# A minibinder interface on a Rhodobacterales sugar phosphate isomerase/epimerase family protein

A histidine, set in a strand among hydrophobic neighbours, marked the binding site on this sugar phosphate isomerase/epimerase family protein from Rhodobacterales. The starting binder was a 90-residue minibinder. All structures and binding effects described here were computed, not measured.

Target sequence, possibly one domain of the protein: MTRSLSLAHLTFLHLSPRKLIHLAANSGFDAVGLRLTAVNDTTPSYPLMDDPGMMADTLGALLDTGIRVSDIEFVRLTPDFNPSAMAPFLEAGAKLGARYIVTAPYDTNLDRLSQNLARFAEIAAAYHLSPVLEFFPWTTVPNLSSALKIVDKTARDDISVLLDTLHFDRSDSSLKDIVGAPASRFPFLHLCDAEVPPIYGERAAAHCPRGTLDTG

Starting binder: QDFPFIQLARLRVRDDPDPDDDDSFFFAALVLSSGGGRQIITVTIRYKKTGGERYIREIILEFVEDDNGRFVLVRVRTVTFPDPDADDDD

In silico complex, binder last:
């Protein structure tokens, strides 16, 4: 299986989709992730489902460069999440040729979270899109083990977990969880390269797997 | 066991890219090395901030084959160093 290098929109979030795609093409990338909906009210997003002109610009850039869309972002799975209302988002993803939808666990009722994720995956499958669940320490799905339990509870094989390189920084559980899970649960690896000064100690460990940052 | 996409998310190579800025650049490449039940993926980022020096950042992923023939990520390292070829490109 070949591996593709993708540039997440978050890395250069102030760029329009067209500019991001051209940057990716000129910078050695094969694909981009596109932020269609915001994480919160204070960050940019590019709602291509609501802006036909921007969609046309984006499709033109994809055609001109050969860049692919690995994922569309960002779906918050909140208590009031309505999977049936997501058709415009999913249609935009299908137009872009995207494969994955980045989702986040913002519902503290874990049974409802899993049920909504399962229903969302069912609806998304008609568009050839698959949810990838992130986990965050400040949510009720704070680690890889918790995310895998949520995904396994859906009883679906087309929902995955977003694995990022910081899973290894605290060392004592993340490798075992990866080995014990089907490979199909990990279509995505995020390289998160947080800013770290040249230092020794625990602060550097928070930004690197295995507790050490090499700075050259 | 396979990660069809390796995605760069949140990099400290520049704050706001400007494709019209002739004094800065950002370039990434992926190199795979395999052998002996081990795969090494190196994502190399060559960059220069405006008014700054040229650097290379390497993000190195090491995978080891398990008893079922599946590759499992066992190490991630990041190394940043000055670009040794900065003068060769004119």
């Amino acid at each position: 299986m070949t591996r593709s290098l993708s540039l997440a929109h978050l890395t250069f979030l102030h760029l329009s989709p067209r500019k991001l795609i051209h940057l990716a093409a000129n910078s050695g990338f094969d694909a981009v992730g596109l932020r269609l909906t915001a994480v919160n009210d204070t960050t940019p997003s590019y709602p291509l489902m609501d802006d036909p002109g921007m969609m046309a610009d984006t499709l033109g850039a994809l055609l001109d460069t050969g860049i692919r869309v690995s994922d569309i972002e960002f779906v918050r799975l909140t208590p009031d999440f309505n999977p049936s209302a997501m058709a415009p988002f999913l249609e935009a993803g299908a137009k872009l040729g995207a494969r994955y939808i980045v989702t986040a666990p913002y519902d503290t009722n874990l049974d409802r979270l899993s049920q909504n994720l399962a229903r969302f995956a069912e609806i998304a499958a008609a568009y050839h899109l698959s949810p990838v669940l992130e986990f965050f320490p400040w949510t009720t799905v704070p680690n890889l083990s918790s995310a895998l339990k949520i995904v396994d509870k859906t009883a679906r094989d087309d929902i995955s977990v977003l694995l990022d390189t910081l899973h290894f920084d605290r060392s004592d559980s993340s490798l075992k969880d990866i080995v014990g899970a089907p490979a199909s649960r990990f279509p995505f690896l995020h390289l998160c390269d947080a800013e770290v000064p040249p230092i020794y100690g625990e602060r550097a460990a928070a930004h690197c797997p295995r507790g050490t940052l090499d700075t050259g | 066991q396979d990660f069809p996409f390796i995605q760069l998310a949140r990099l400290r190579v520049r704050d706001d890219p400007d494709p019209d800025d002739d004094d800065s650049f950002f370039f990434a490449a992926l190199v795979l090395s395999s052998g002996g039940g081990r795969q090494i993926i190196t994502v190399t980022i060559r960059y220069k901030k405006t008014g700054g020096e040229r650097y290379i950042r390497e993000i190195i992923l090491e995978f080891v084959e398990d008893d079922n023939g599946r590759f499992v990520l066992v190490r991630v390292r990041t190394v940043t160093f000055p670009d040794p070829d900065a003068d060769d490109d004119d």

That histidine was target His190. The binder's first strand ran between target segments Ser4–Ala8 and Pro187–Leu191, forming backbone hydrogen bonds with both. Each trial made replacements in the best binder so far, the incumbent, and was compared with it.

## The flanking strands

In trial 1, A28L, V74T and T78F were together predicted to weaken binding greatly. Binder Ala28, in the second strand, had bonded through its backbone to target Ser27 and rested against Phe29. Binder Val74 and Thr78, in the fifth strand, had only grazed the target. The variant could not be placed reliably, leaving the cause unresolved.

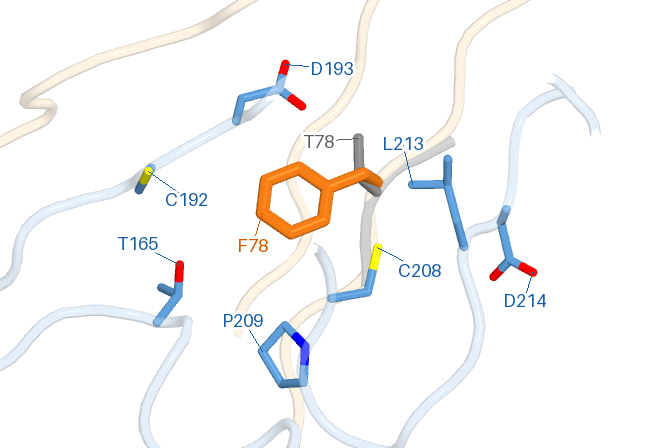
T78F near target Thr165, Cys192 and Asp193, with the variant laid onto the earlier pose (old side chain gray, new orange, target residues blue). These views use one predicted model apiece and draw its polar contacts as dashes; a bond that most other predictions lack is treated as absent in the text.

Trial 2 combined A28Y and D66N, and the predicted result was much worse binding. Again no dependable pose emerged. Binder Asp66, in the fourth strand, had lacked stable target contacts. Tyrosine may have crowded the space that binder Ala28 occupied beside target Phe29, but its effect was not isolated.

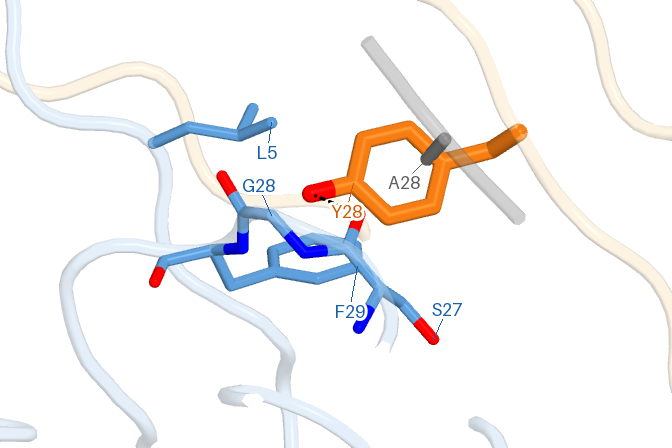
A28Y beside target Ser27, Gly28 and Phe29.

## The loop between the first and second strands

The R12Q and V76I variant of trial 3 was expected to bind the target better. In the binder's loop, Gln12 gave up the contact that Arg12 had made with target Glu195. In its fifth strand, Ile76 retained valine's contact with target Thr165, while nearby binder Leu73 gained one with target Leu175. Fuller hydrophobic packing may have helped, although neither replacement could be credited alone. This variant became the incumbent.

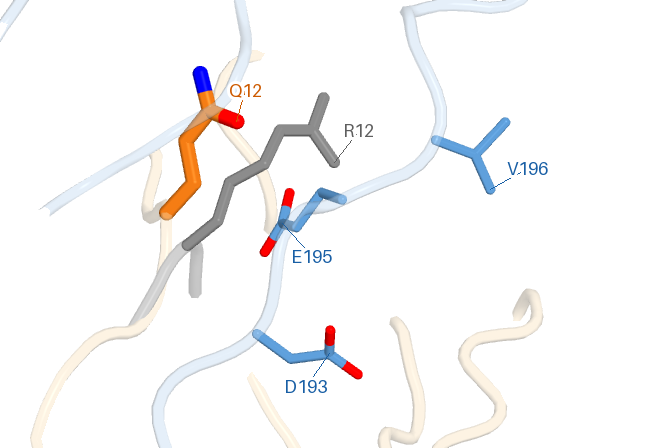
R12Q near target Asp193, Glu195 and Val196.

Relative to the incumbent, R10W and I41N in trial 4 made the predicted interaction far weaker. Binder Arg10 had lain against target Cys192 and Cys208, and third-strand Ile41 against target Arg3. The variant had no trustworthy pose. A bulky indole in the loop or a polar amide in the strand could each have been disruptive.

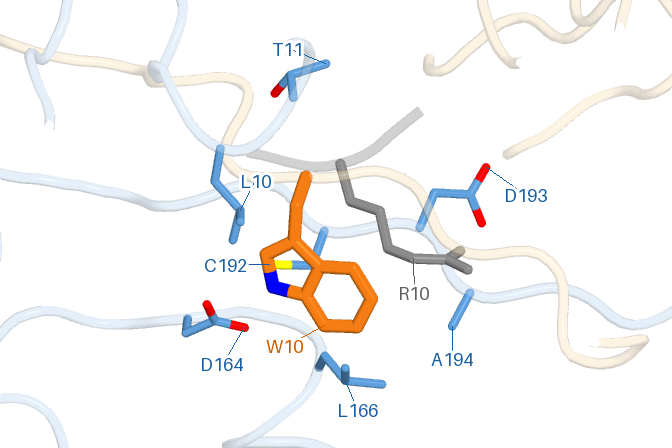
R10W near target Thr11, Cys192 and Asp193.

With L11T and F26I in trial 5, modelled binding was about as strong as in the incumbent, which was retained. Binder Phe26 had nestled among target Leu7, Phe12, Leu23, Ser27 and Phe29, whereas Ile26 held no lasting contact. The pose shifted: binder Thr11 met target Leu166, which Leu11 had not, and binder Phe3 reached target Ile178. Such gains may have offset the lost aromatic packing.

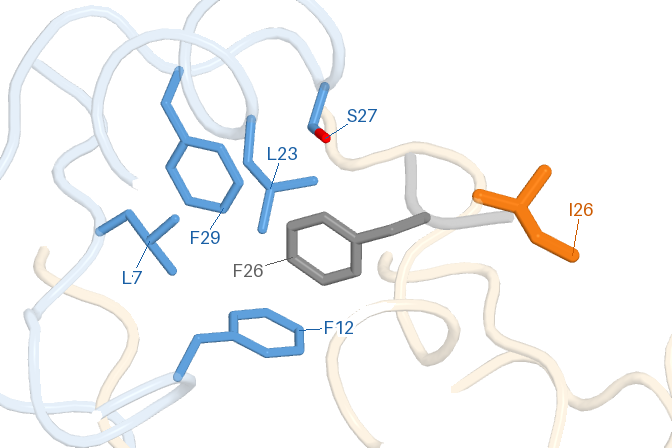
F26I beside target Phe12, Leu23 and Phe29.

## The first strand and its neighbours

Taking on P4Q and L30V in trial 6 was expected to cost the binder much of its affinity. Binder Pro4, just before the first strand, had leaned on target Pro187. Gln4 added hydrogen bonds to target Pro187 and Tyr100, and binder Val30 sat more firmly against target Leu5. These gains did not explain the outcome. Proline's rigidity may have mattered, as may the contacts that binder Pro19 lost with target Lys19 and His22.

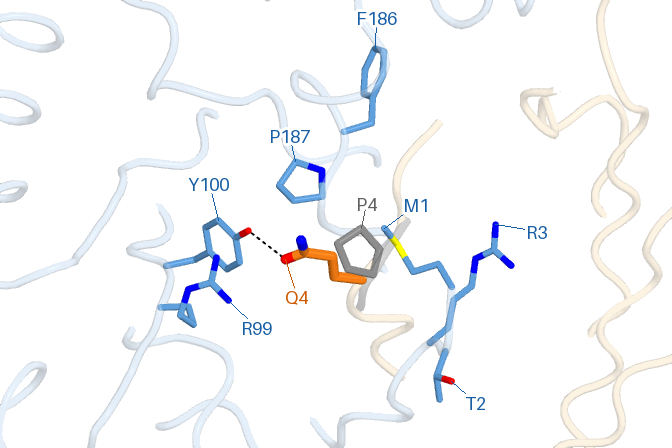
P4Q near target Tyr100, Phe186 and Pro187.

In trial 7, F5M and A28L were computed to leave binding roughly unchanged, and neither was kept. Binder Met5 preserved phenylalanine's backbone bonds and its contacts with target Ser70 and Phe188, exchanging Ser4 and Tyr100 for Ser6. A flexible hydrophobic chain apparently sufficed. Binder Leu28 lost alanine's contacts with target Ser27 and Phe29 as the pose shifted, so leucine here did not invariably bring the decline seen in trial 1.

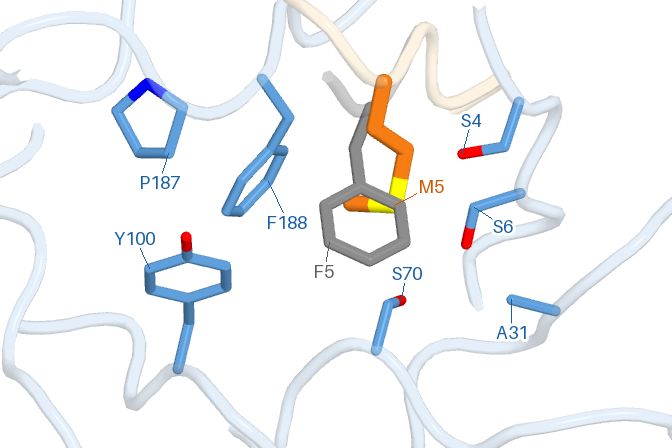
F5M among target Ser70, Tyr100 and Phe188.

For Q7M and A29V in trial 8, the prediction was worse binding. Binder Gln7 had hydrogen-bonded to target Ser6, Asp71 and His190, with backbone bonds to Leu189 and Leu191. Met7, similar in size but lacking the amide, only brushed the target in a shifted pose. Binder residue 29 remained marginal to target Leu5, making the lost polar network the likelier cause.

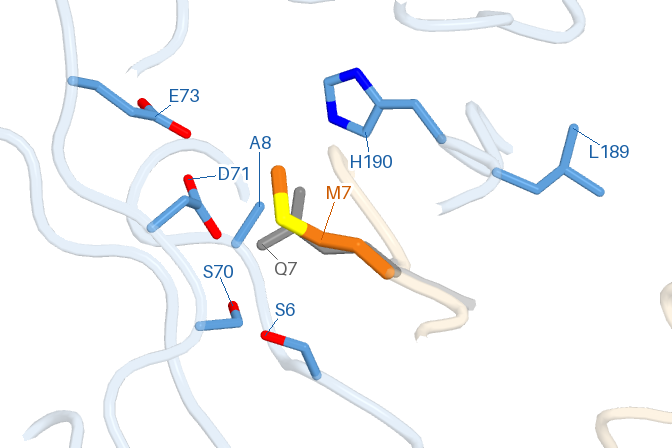
Q7M among target Ser6, Asp71 and His190.

## The edges of the interface

The trial 9 variant, carrying L32R and T78F, was predicted to bind more tightly. Neither original binder residue had held a stable target contact. Arg32, in the second strand, hydrogen-bonded to the backbone of target Met1, while Phe78 settled against target Thr165. A long polar chain and a broad ring plausibly extended the interface, so T78F was not inherently harmful despite trial 1. Both were carried forward.

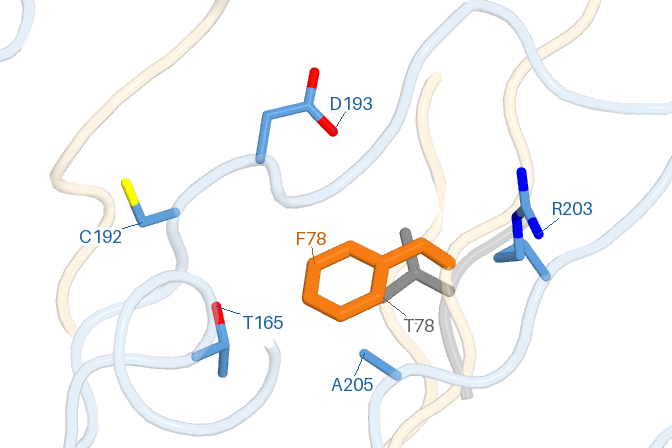
T78F near target Thr165, Cys192 and Asp193.

Against this new incumbent, D2N, V13D and V74T in trial 10 strengthened the predicted interaction. Binder Asn2 kept aspartate's contacts and added a hydrogen bond to the backbone of target Ala183, consistent with an amide's ability to donate one. Binder Asp13 abandoned valine's contact with target Phe12, which binder Arg14 took up. Thr74 stayed peripheral, but binder Ile76 gained backbone pairing with target Leu213. All three were retained, their individual contributions unresolved.

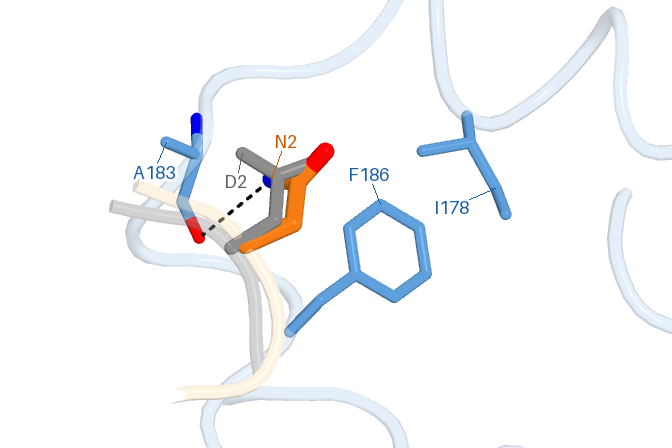
D2N near target Ile178, Ala183 and Phe186.

## The central strand and surrounding sheet

With Q1M and L8F in trial 11, computed binding was far weaker than in the incumbent. Binder Met1 kept glutamine's contact with target Arg3 and added target Met1. In the first strand, Phe8 preserved leucine's backbone bonds but lost contact with target Leu7. Binder Asn2 and Arg10 also lost hydrogen bonds to target Ala183 and Leu191, respectively. The larger ring may have unsettled the strand.

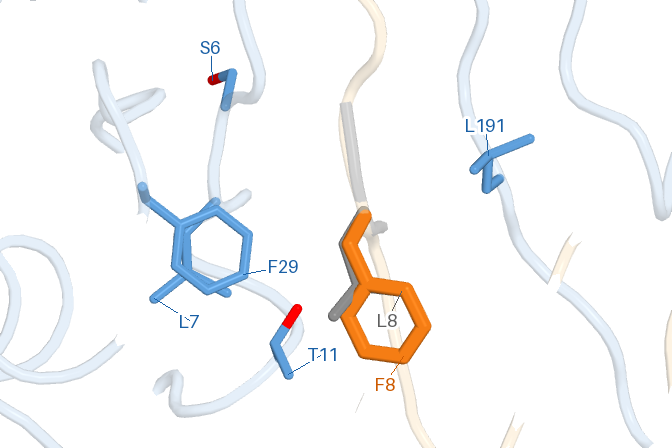
L8F among target Leu7, Thr11 and Phe29.

Adopting A29P and F63L in trial 12 was predicted to bring a large loss of binding. Binder Pro29 lost alanine's faint contact with target Leu5, and fourth-strand Leu63 scarcely reached target Arg3, against which phenylalanine had rested. Binder Ile76 also parted from target Leu213. Proline, lacking a backbone NH, may have distorted the second strand, and losing an aromatic face beside arginine may have contributed.

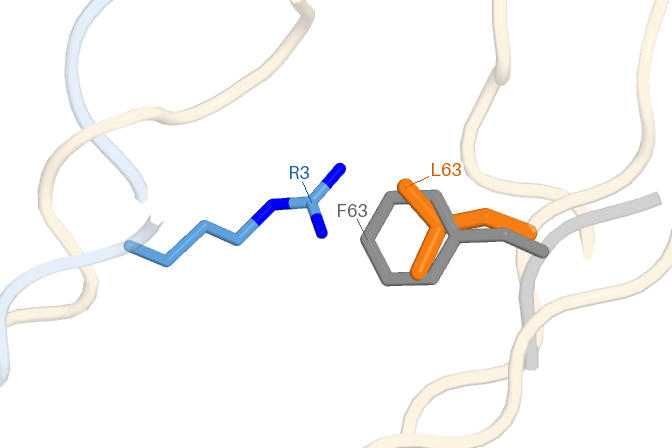
F63L beside target Arg3.

In trial 13, R10H and D20E were predicted to make little difference and were not adopted. Binder His10 reproduced arginine's backbone bonds to target Thr11 and Leu191 and its contact with Cys192. In the same binder loop, Glu20 maintained aspartate's salt bridges to target Arg18 and Lys19. This conserved chemistry fitted the outcome, although binder Ile76 lost its hold on target Leu213.

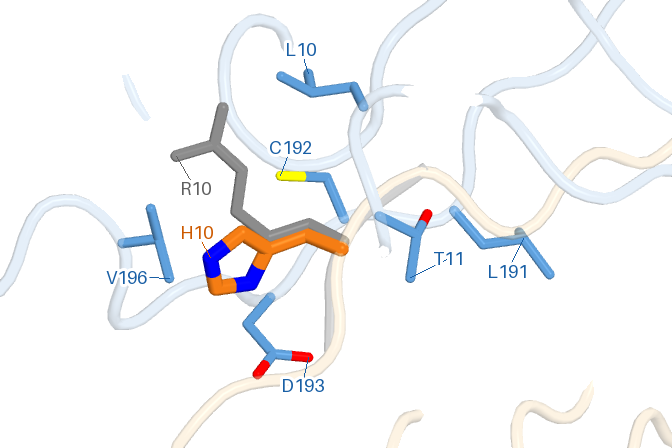
R10H near target Thr11, Leu191 and Cys192.

Trial 14 paired Q7W with L30F, and much worse binding was the expected result. Binder Trp7 kept the backbone pairing, reached target Val102 and Phe188, and hydrogen-bonded to Ser70. However, it forfeited glutamine's side-chain bonds to target Ser6, Asp71 and His190. Binder Phe30 added target Ser4 to its contact with Leu5. Together with trial 8, this suggested that hydrophobic bulk could not substitute for the amide's network.

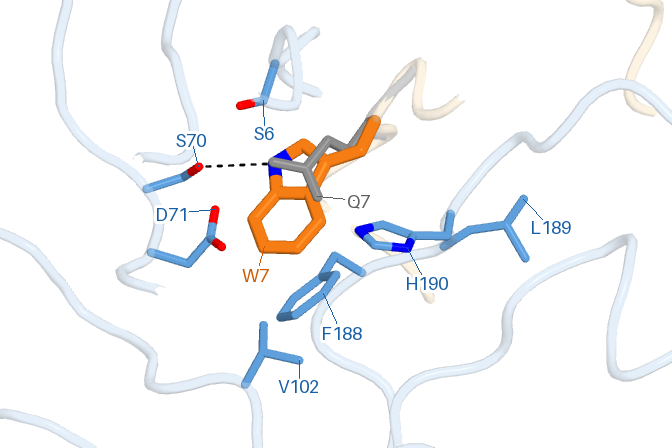
Q7W among target Ser6, Ser70, Asp71 and His190.

The R10K and F78I variant of trial 15 was predicted to bind far less well. Binder Lys10 still met target Leu191 and Cys192 but lost the backbone bond to Thr11. Binder Phe78 had covered target Thr165 and Cys192 and paired with the backbone of Gly211, whereas Ile78 contacted only Asp193. Since histidine had been tolerated at position 10, losing the ring at 78 was a plausible cause, though lysine could not be excluded.

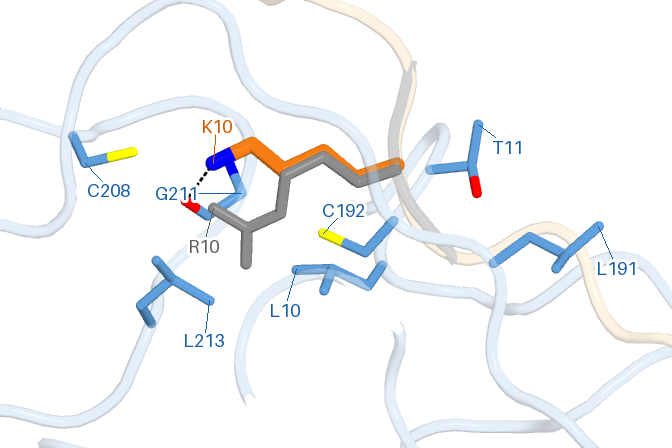
R10K near target Thr11, Leu191 and Cys192.

## The whole interface

The best design overall came from trial 10 and carried D2N, R12Q, V13D, L32R, V74T, V76I and T78F. Its predicted binding was far better than the starting binder's, and its interface was modelled with confidence.

Final binder: QNFPFIQLARLQDRDDPDPDDDDSFFFAALVRSSGGGRQIITVTIRYKKTGGERYIREIILEFVEDDNGRFVLTRIRFVTFPDPDADDDD

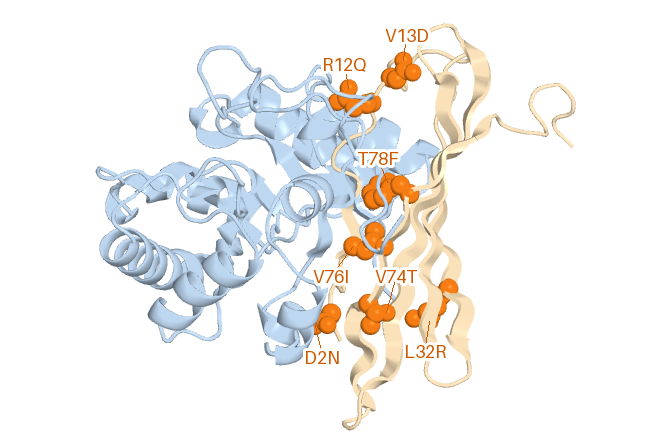
The final complex, with the target pale blue, the binder pale orange and side chains that differ from the start as orange spheres.

The predictions favored a binder strand paired with both target segments, with Gln7 bonding to target Ser6, Asp71 and His190. Hydrophobic binder residues surrounded it: Phe3 against target Leu163 and Phe186, phenylalanine or methionine at 5 against target Phe188, and Leu8 against target Leu7 and Phe29. Arginine or histidine suited binder position 10, and an acidic residue at 20 complemented target Arg18 and Lys19. At the edges, the favored combinations supplied hydrogen-bond donors at binder positions 2 and 32, with isoleucine at 76 and an aromatic ring at 78 against target Thr165.

Because replacements were always tested in groups, the cautions were inferences. The models argued against hydrophobic residues at binder position 7, added ring bulk at 8, 10 or 28, proline within the second strand, and removal of Pro4, Phe63 or Phe78.